Q: The target is a thioredoxin family protein from Neptunomonas japonica: MKSYKALFELGDNFHTYVGRGTPQERQAVAKISALLEVPQTLPQATLDALSEVTERYYLLVAGEMWCPDCQINITALNKMCELQPKIQMAVISKGRAEDEIMESLGLDKILIPVVAILDRSFQVVGRFVEKPVSVSNPEERIQQAYSEGEYLSETLCEVLEQIK

The starting binder is a nanobody, numbered sequentially rather than by an antibody scheme: QVQLQESGGGLVQAGGSLRLSCAASGSIDDLNMLTWYRQAPGKQREWVATMYRGGMTVYASSVEGRFTLSRDNAKNTVYLQMNSLKPEDTAVYYCNLNRGIRDYWGQGTQVTVSS

How does it sit?

A: All structures and binding effects here are computed predictions, not experimental measurements. CDR1 and CDR2 meet a target helix bearing Glu158, Glu161 and Gln162. CDR3 lies by the target's Leu105, Val124 and Arg127, and framework Trp47 rests on the target's Val133 loop. This is our first template, meaning the best design so far.

Q: In CDR2, Thr50 touches target Val133, while Tyr52 hydrogen-bonds to target Glu158 and leans on Glu161. Is mutating threonine 50 and tyrosine 52 to isoleucine favourable or unfavourable?

A: Strongly unfavourable in the prediction, with no reliable pose. Isoleucine cannot make tyrosine's hydroxyl bond, but either mutation could be responsible.

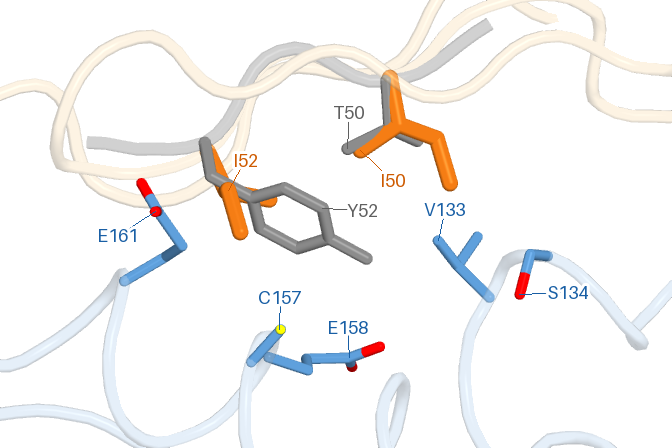
Threonine 50 and tyrosine 52 to isoleucine on the earlier pose, with old side chains gray, new ones orange, and target residues including Val133 and Glu158 blue. The close-ups each come from a single predicted structure, whose polar contacts are dashed; the text follows the consensus of the predictions, so the two can differ.

Q: Would tyrosine 52 to aspartate alone, at that same glutamate contact, compromise the hold?

A: Yes, severely, by prediction. No convincing complex emerges, probably because the ring is gone and a negative charge faces two target glutamates.

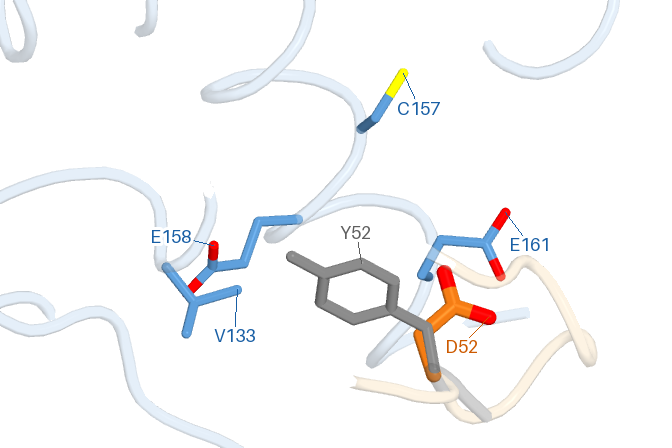
Tyrosine 52 to aspartate, overlaid on the earlier pose near target Glu158 and Glu161.

Q: CDR3's Ile101 touches target Leu105 and Val124, and its backbone bonds to Arg127. Hypothetically, would isoleucine 101 to aspartate, with tyrosine 52 to glycine, leave this nanobody worse at binding the target or better?

A: Much worse, as modelled, and the placement is uncertain. Burying a charge among hydrophobic residues and deleting the ring could both contribute.

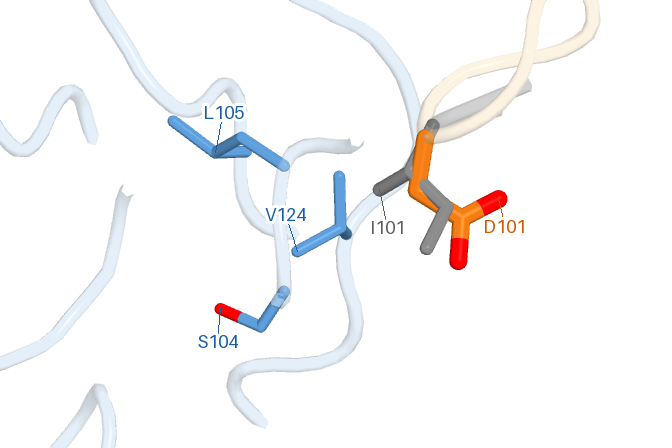
Isoleucine 101 to aspartate, overlaid on the earlier pose near target Leu105 and Val124.

Q: CDR3's Asp103 forms a salt bridge with target Arg127. Does aspartate 103 to tryptophan gain or lose affinity?

A: It loses much of its predicted affinity and has no dependable pose. A bulky, neutral ring presumably cannot replace the charge pair.

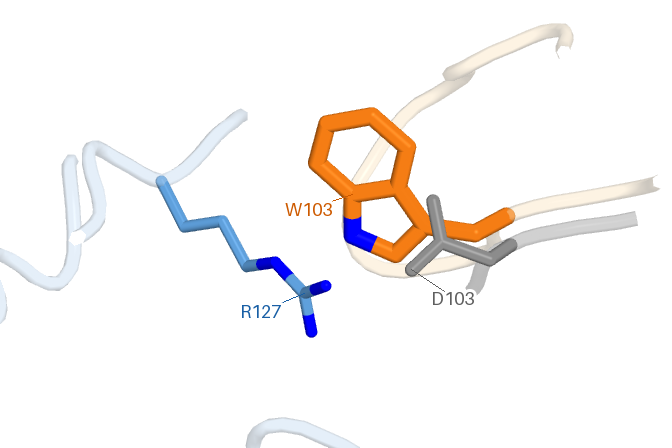
Aspartate 103 to tryptophan beside target Arg127.

Q: Back at the target's Leu105 and Val124 patch, is the isoleucine 101 to valine variant stronger or weaker?

A: Stronger, by prediction, so it becomes the template. Valine keeps both hydrophobic contacts and the backbone bond to target Arg127. Being one carbon smaller may ease the fit, but the contacts don't explain the gain.

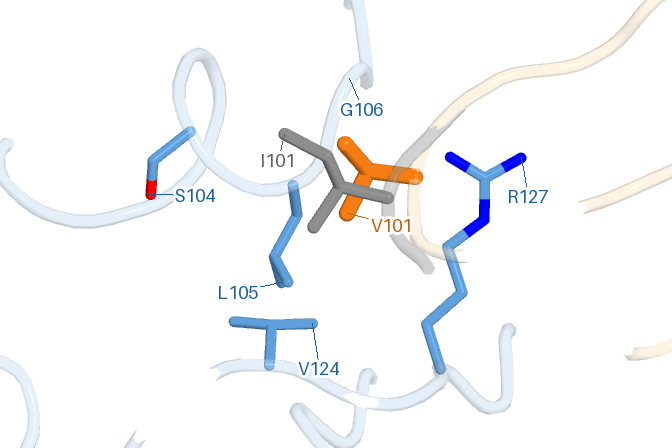
Isoleucine 101 to valine near target Leu105, Val124 and Arg127.

Q: CDR1's Asn32 hydrogen-bonds to target Gln162 and the Val125 backbone. Is asparagine 32 to threonine favourable?

A: It is predicted to be very unfavourable. Threonine still touches Gln162 but makes neither bond, suggesting that the amide's reach and bonding groups matter.

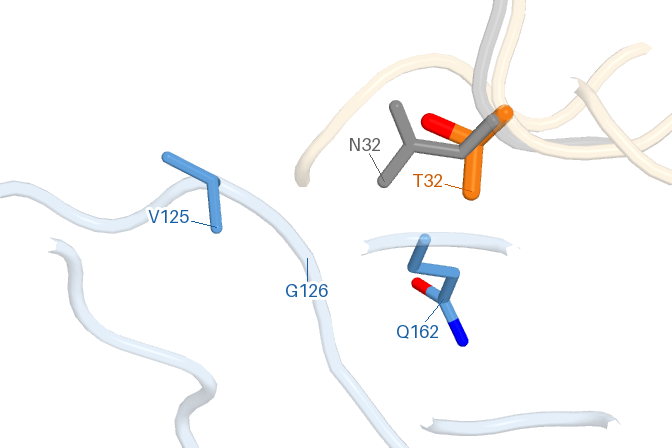
Asparagine 32 to threonine near target Val125 and Gln162.

Q: CDR2's Arg53 bonds to the backbone of target Gln162. Would arginine 53 to phenylalanine loosen the hold?

A: Yes, a large loss is expected. The binder finds no clear placement, perhaps because phenylalanine's ring offers the target backbone no hydrogen-bond donor.

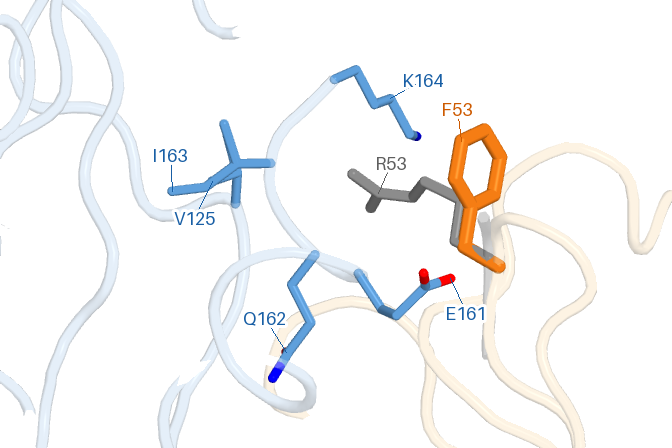
Arginine 53 to phenylalanine near target Glu161 and Gln162.

Q: This step puts aspartate 103 to tryptophan on the Val101 template, again replacing target Arg127's partner. Would that give a better binder or a worse one?

A: Far worse in the model, again without a trustworthy pose. The missing salt bridge remains the likely cause.

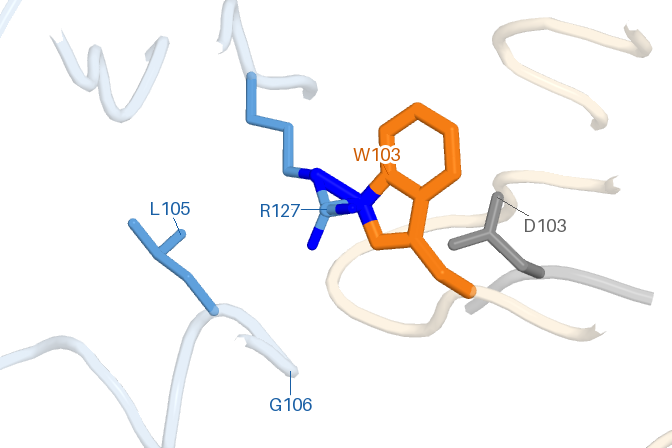
Aspartate 103 to tryptophan near target Leu105, Gly106 and Arg127.

Q: CDR2's Met56 lies against target Cys157 and Glu161, its backbone bonding to the latter. Does methionine 56 to asparagine gain or lose affinity?

A: Computed affinity falls sharply. Asparagine bonds to Glu161 but leaves Cys157. Binder Tyr52 and Gly54 lose their bonds to the helix, although framework Gln44 now touches target Pro138. Methionine's long nonpolar chain may help seat the whole loop.

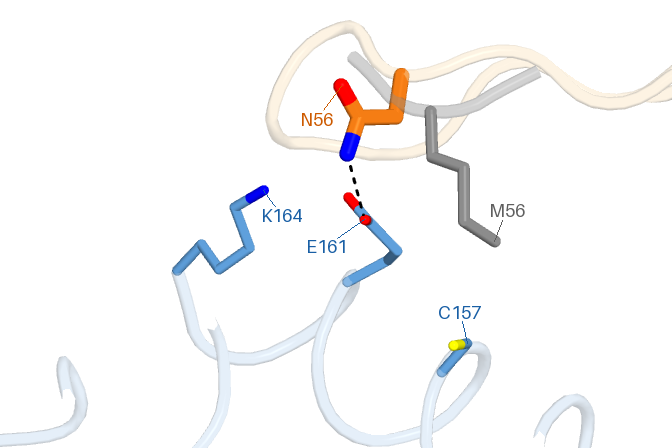
Methionine 56 to asparagine near target Cys157 and Glu161.

Q: At the salt bridge to target Arg127, is the aspartate 103 to glutamate variant stronger or weaker?

A: It is predicted to be weaker. Glutamate only grazes Arg127, which gains a bond to binder Asn98. Keeping the charge seems less costly than tryptophan, but the extra carbon probably spoils the geometry.

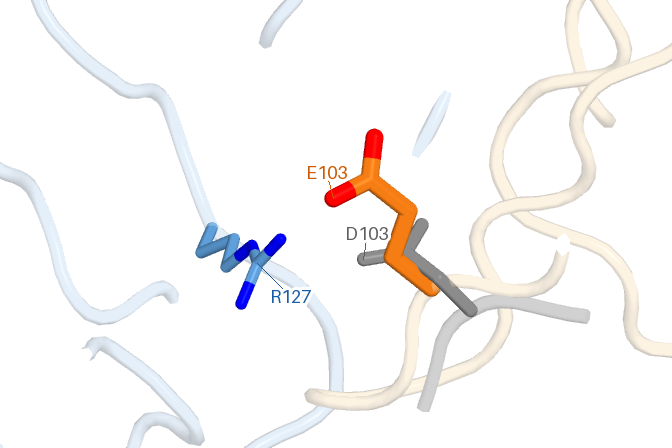
Aspartate 103 to glutamate beside target Arg127.

Q: CDR3's Asn98 brushes target Arg127 and Gln162, while binder Tyr52 holds the glutamates. Is asparagine 98 to aspartate, with tyrosine 52 to lysine, favourable?

A: The prediction is strongly unfavourable, with no settled pose. Lysine might seem suited to glutamates, yet every variant lacking Tyr52 fares badly. That points to the tyrosine, though Asp98 may share the blame.

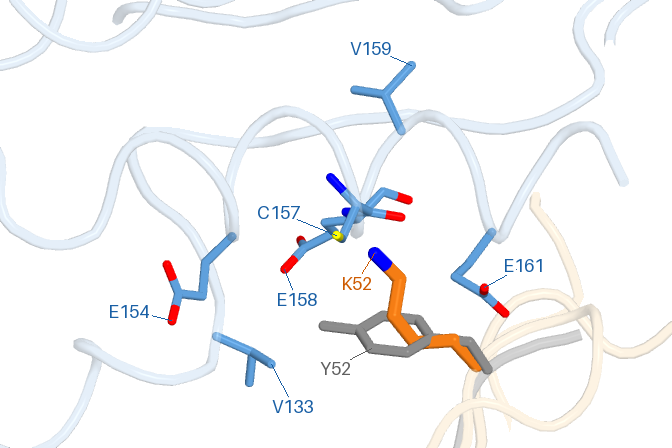
Tyrosine 52 to lysine, overlaid on the earlier pose near target Glu154, Glu158 and Glu161.

Q: CDR1's Met33 lightly contacts target Glu158. Would methionine 33 to arginine compromise the hold?

A: Yes, the modelled hold weakens. The arginine lands near target Arg127, where the positive charges probably repel.

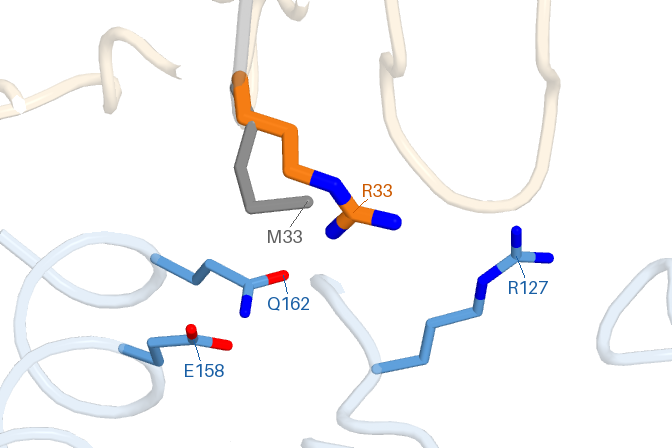
Methionine 33 to arginine near target Arg127 and Glu158.

Q: CDR3's Gly100 scarcely reaches target Val125 and Gly126. With glycine 100 to arginine, would the nanobody be worse at binding the target or better?

A: Better, by prediction, and the mutation joins Val101 in the template. Arginine rests against Val125, probably adding contact surface that glycine cannot supply.

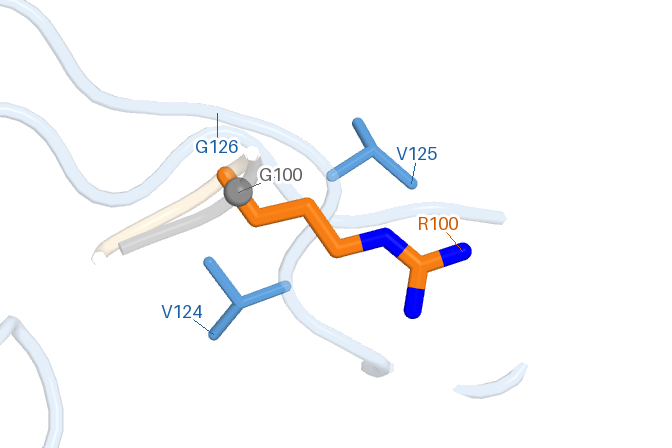
Glycine 100 to arginine near target Val124, Val125 and Gly126.

Q: CDR1's Asp30 has no lasting target contact, and CDR2's Gly54 bonds through its backbone to target Glu161. Is aspartate 30 to asparagine, with glycine 54 to lysine, stronger or weaker?

A: Predicted binding is stronger, and both mutations enter the template. Lys54 keeps that bond, adds bonds to the target's Leu160 and Ile163 backbones, and lies against Glu161 and Lys164. Binder Gly55 and Met56 lose their backbone bonds to Glu161, and Asn30 stays unengaged. Lysine, capping the helix end, is the likelier contributor, but this step doesn't separate them.

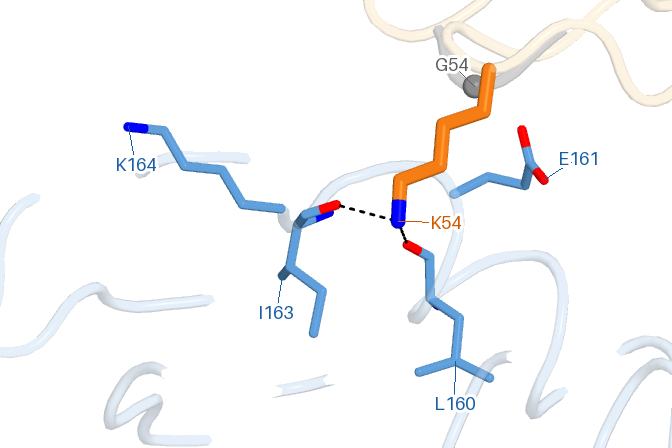
Glycine 54 to lysine near target Leu160, Glu161, Ile163 and Lys164.

Q: Neighbouring Gly55 only skims target Glu161. Is glycine 55 to threonine favourable or unfavourable?

A: Unfavourable, as computed. Threonine's contact is just as marginal, so contacts don't explain it. The loop may need glycine's backbone freedom.

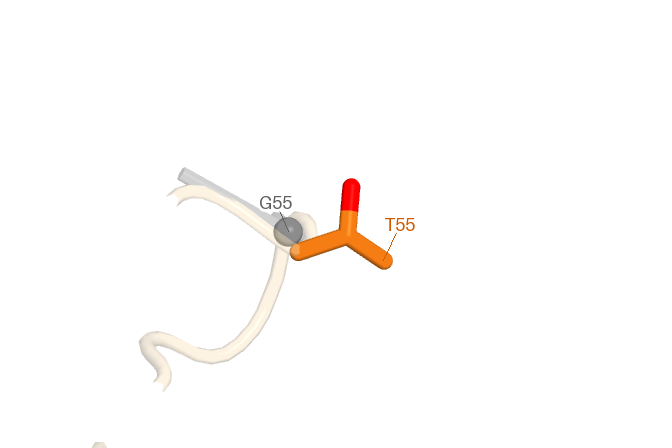
Glycine 55 to threonine, with no target residue close enough to draw.

Q: Would lysine 54 to methionine, at those bonds to the target helix end, compromise the hold?

A: Yes, greatly, in the prediction. Met54 makes no steady contact, and binder Asn32 loses its grip. Binder Met33 and Arg53 find new helix contacts, suggesting a shifted pose. Methionine has similar length, so lysine's charged amino group probably matters.

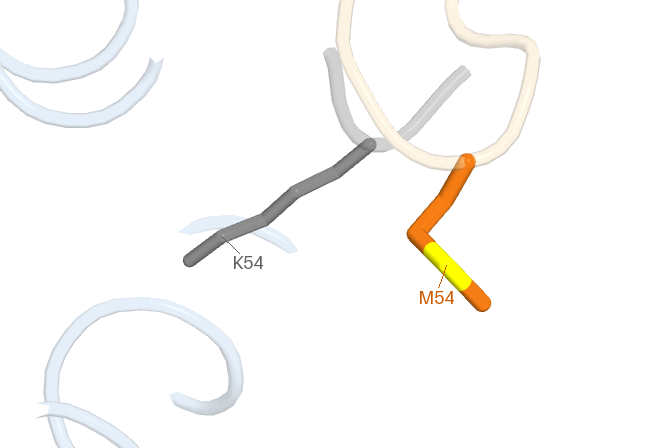
Lysine 54 to methionine, with the old binder overlaid on the new pose and no target residue close enough to draw.

Q: In the template, Met33 now touches target Val133 and Lys54 holds the helix end. Does methionine 33 to arginine, with lysine 54 to histidine, gain or lose affinity?

A: Predicted affinity drops steeply. Arg33 merely brushes target Glu158. Histidine touches target Glu161 and keeps the Ile163 bond but loses the other two, and binder Arg53 loses its bond too. Both mutations may contribute.

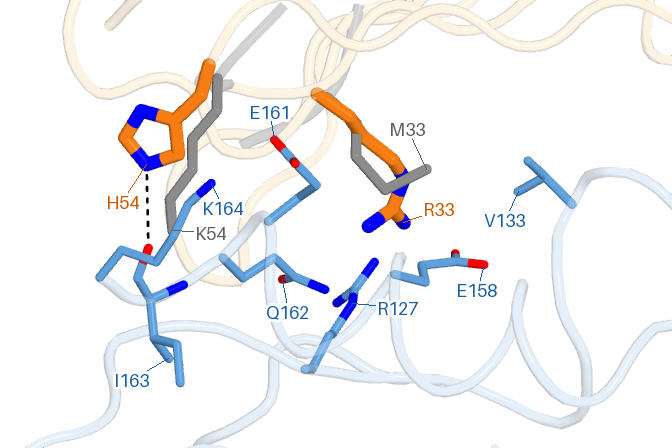
Methionine 33 to arginine and lysine 54 to histidine near target Val133, Glu158, Glu161 and Ile163.

Q: Which design is best overall?

A: The one carrying aspartate 30 to asparagine, glycine 54 to lysine, glycine 100 to arginine and isoleucine 101 to valine: QVQLQESGGGLVQAGGSLRLSCAASGSIDNLNMLTWYRQAPGKQREWVATMYRKGMTVYASSVEGRFTLSRDNAKNTVYLQMNSLKPEDTAVYYCNLNRRVRDYWGQGTQVTVSS

It is predicted to bind far better than the start, with a confidently modelled interface in which Arg100 also bonds to the target's Val124 backbone.

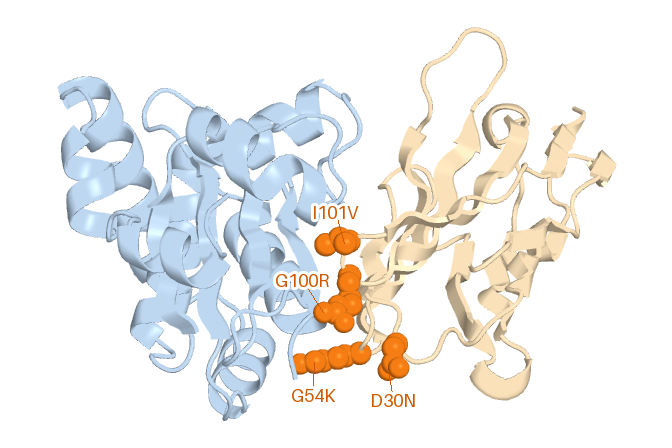
The final complex, with the target pale blue, the binder pale orange and side chains differing from the start as orange spheres.

Q: What does this target want from a binder?

A: Along the target helix, the predictions favour binder Tyr52's ring and hydroxyl against the glutamates, Met56's nonpolar chain against Cys157, and long positive donors, Arg53 and Lys54, at the helix-end backbone. Binder Asn32's amide links target Gln162 and Val125. In CDR3, they favour Arg100 along target Val125, a small hydrophobic Val101 against target Leu105, and a short acidic Asp103 paired with target Arg127. Binder Trp47 and Thr50 cover target Val133, though neither is tested alone.

They disfavour replacing Tyr52, removing the hydrogen-bonding groups at binder positions 32, 53 or 54, lengthening Asp103, adding bulk at Gly55, or placing a positive charge at position 33 near target Arg127.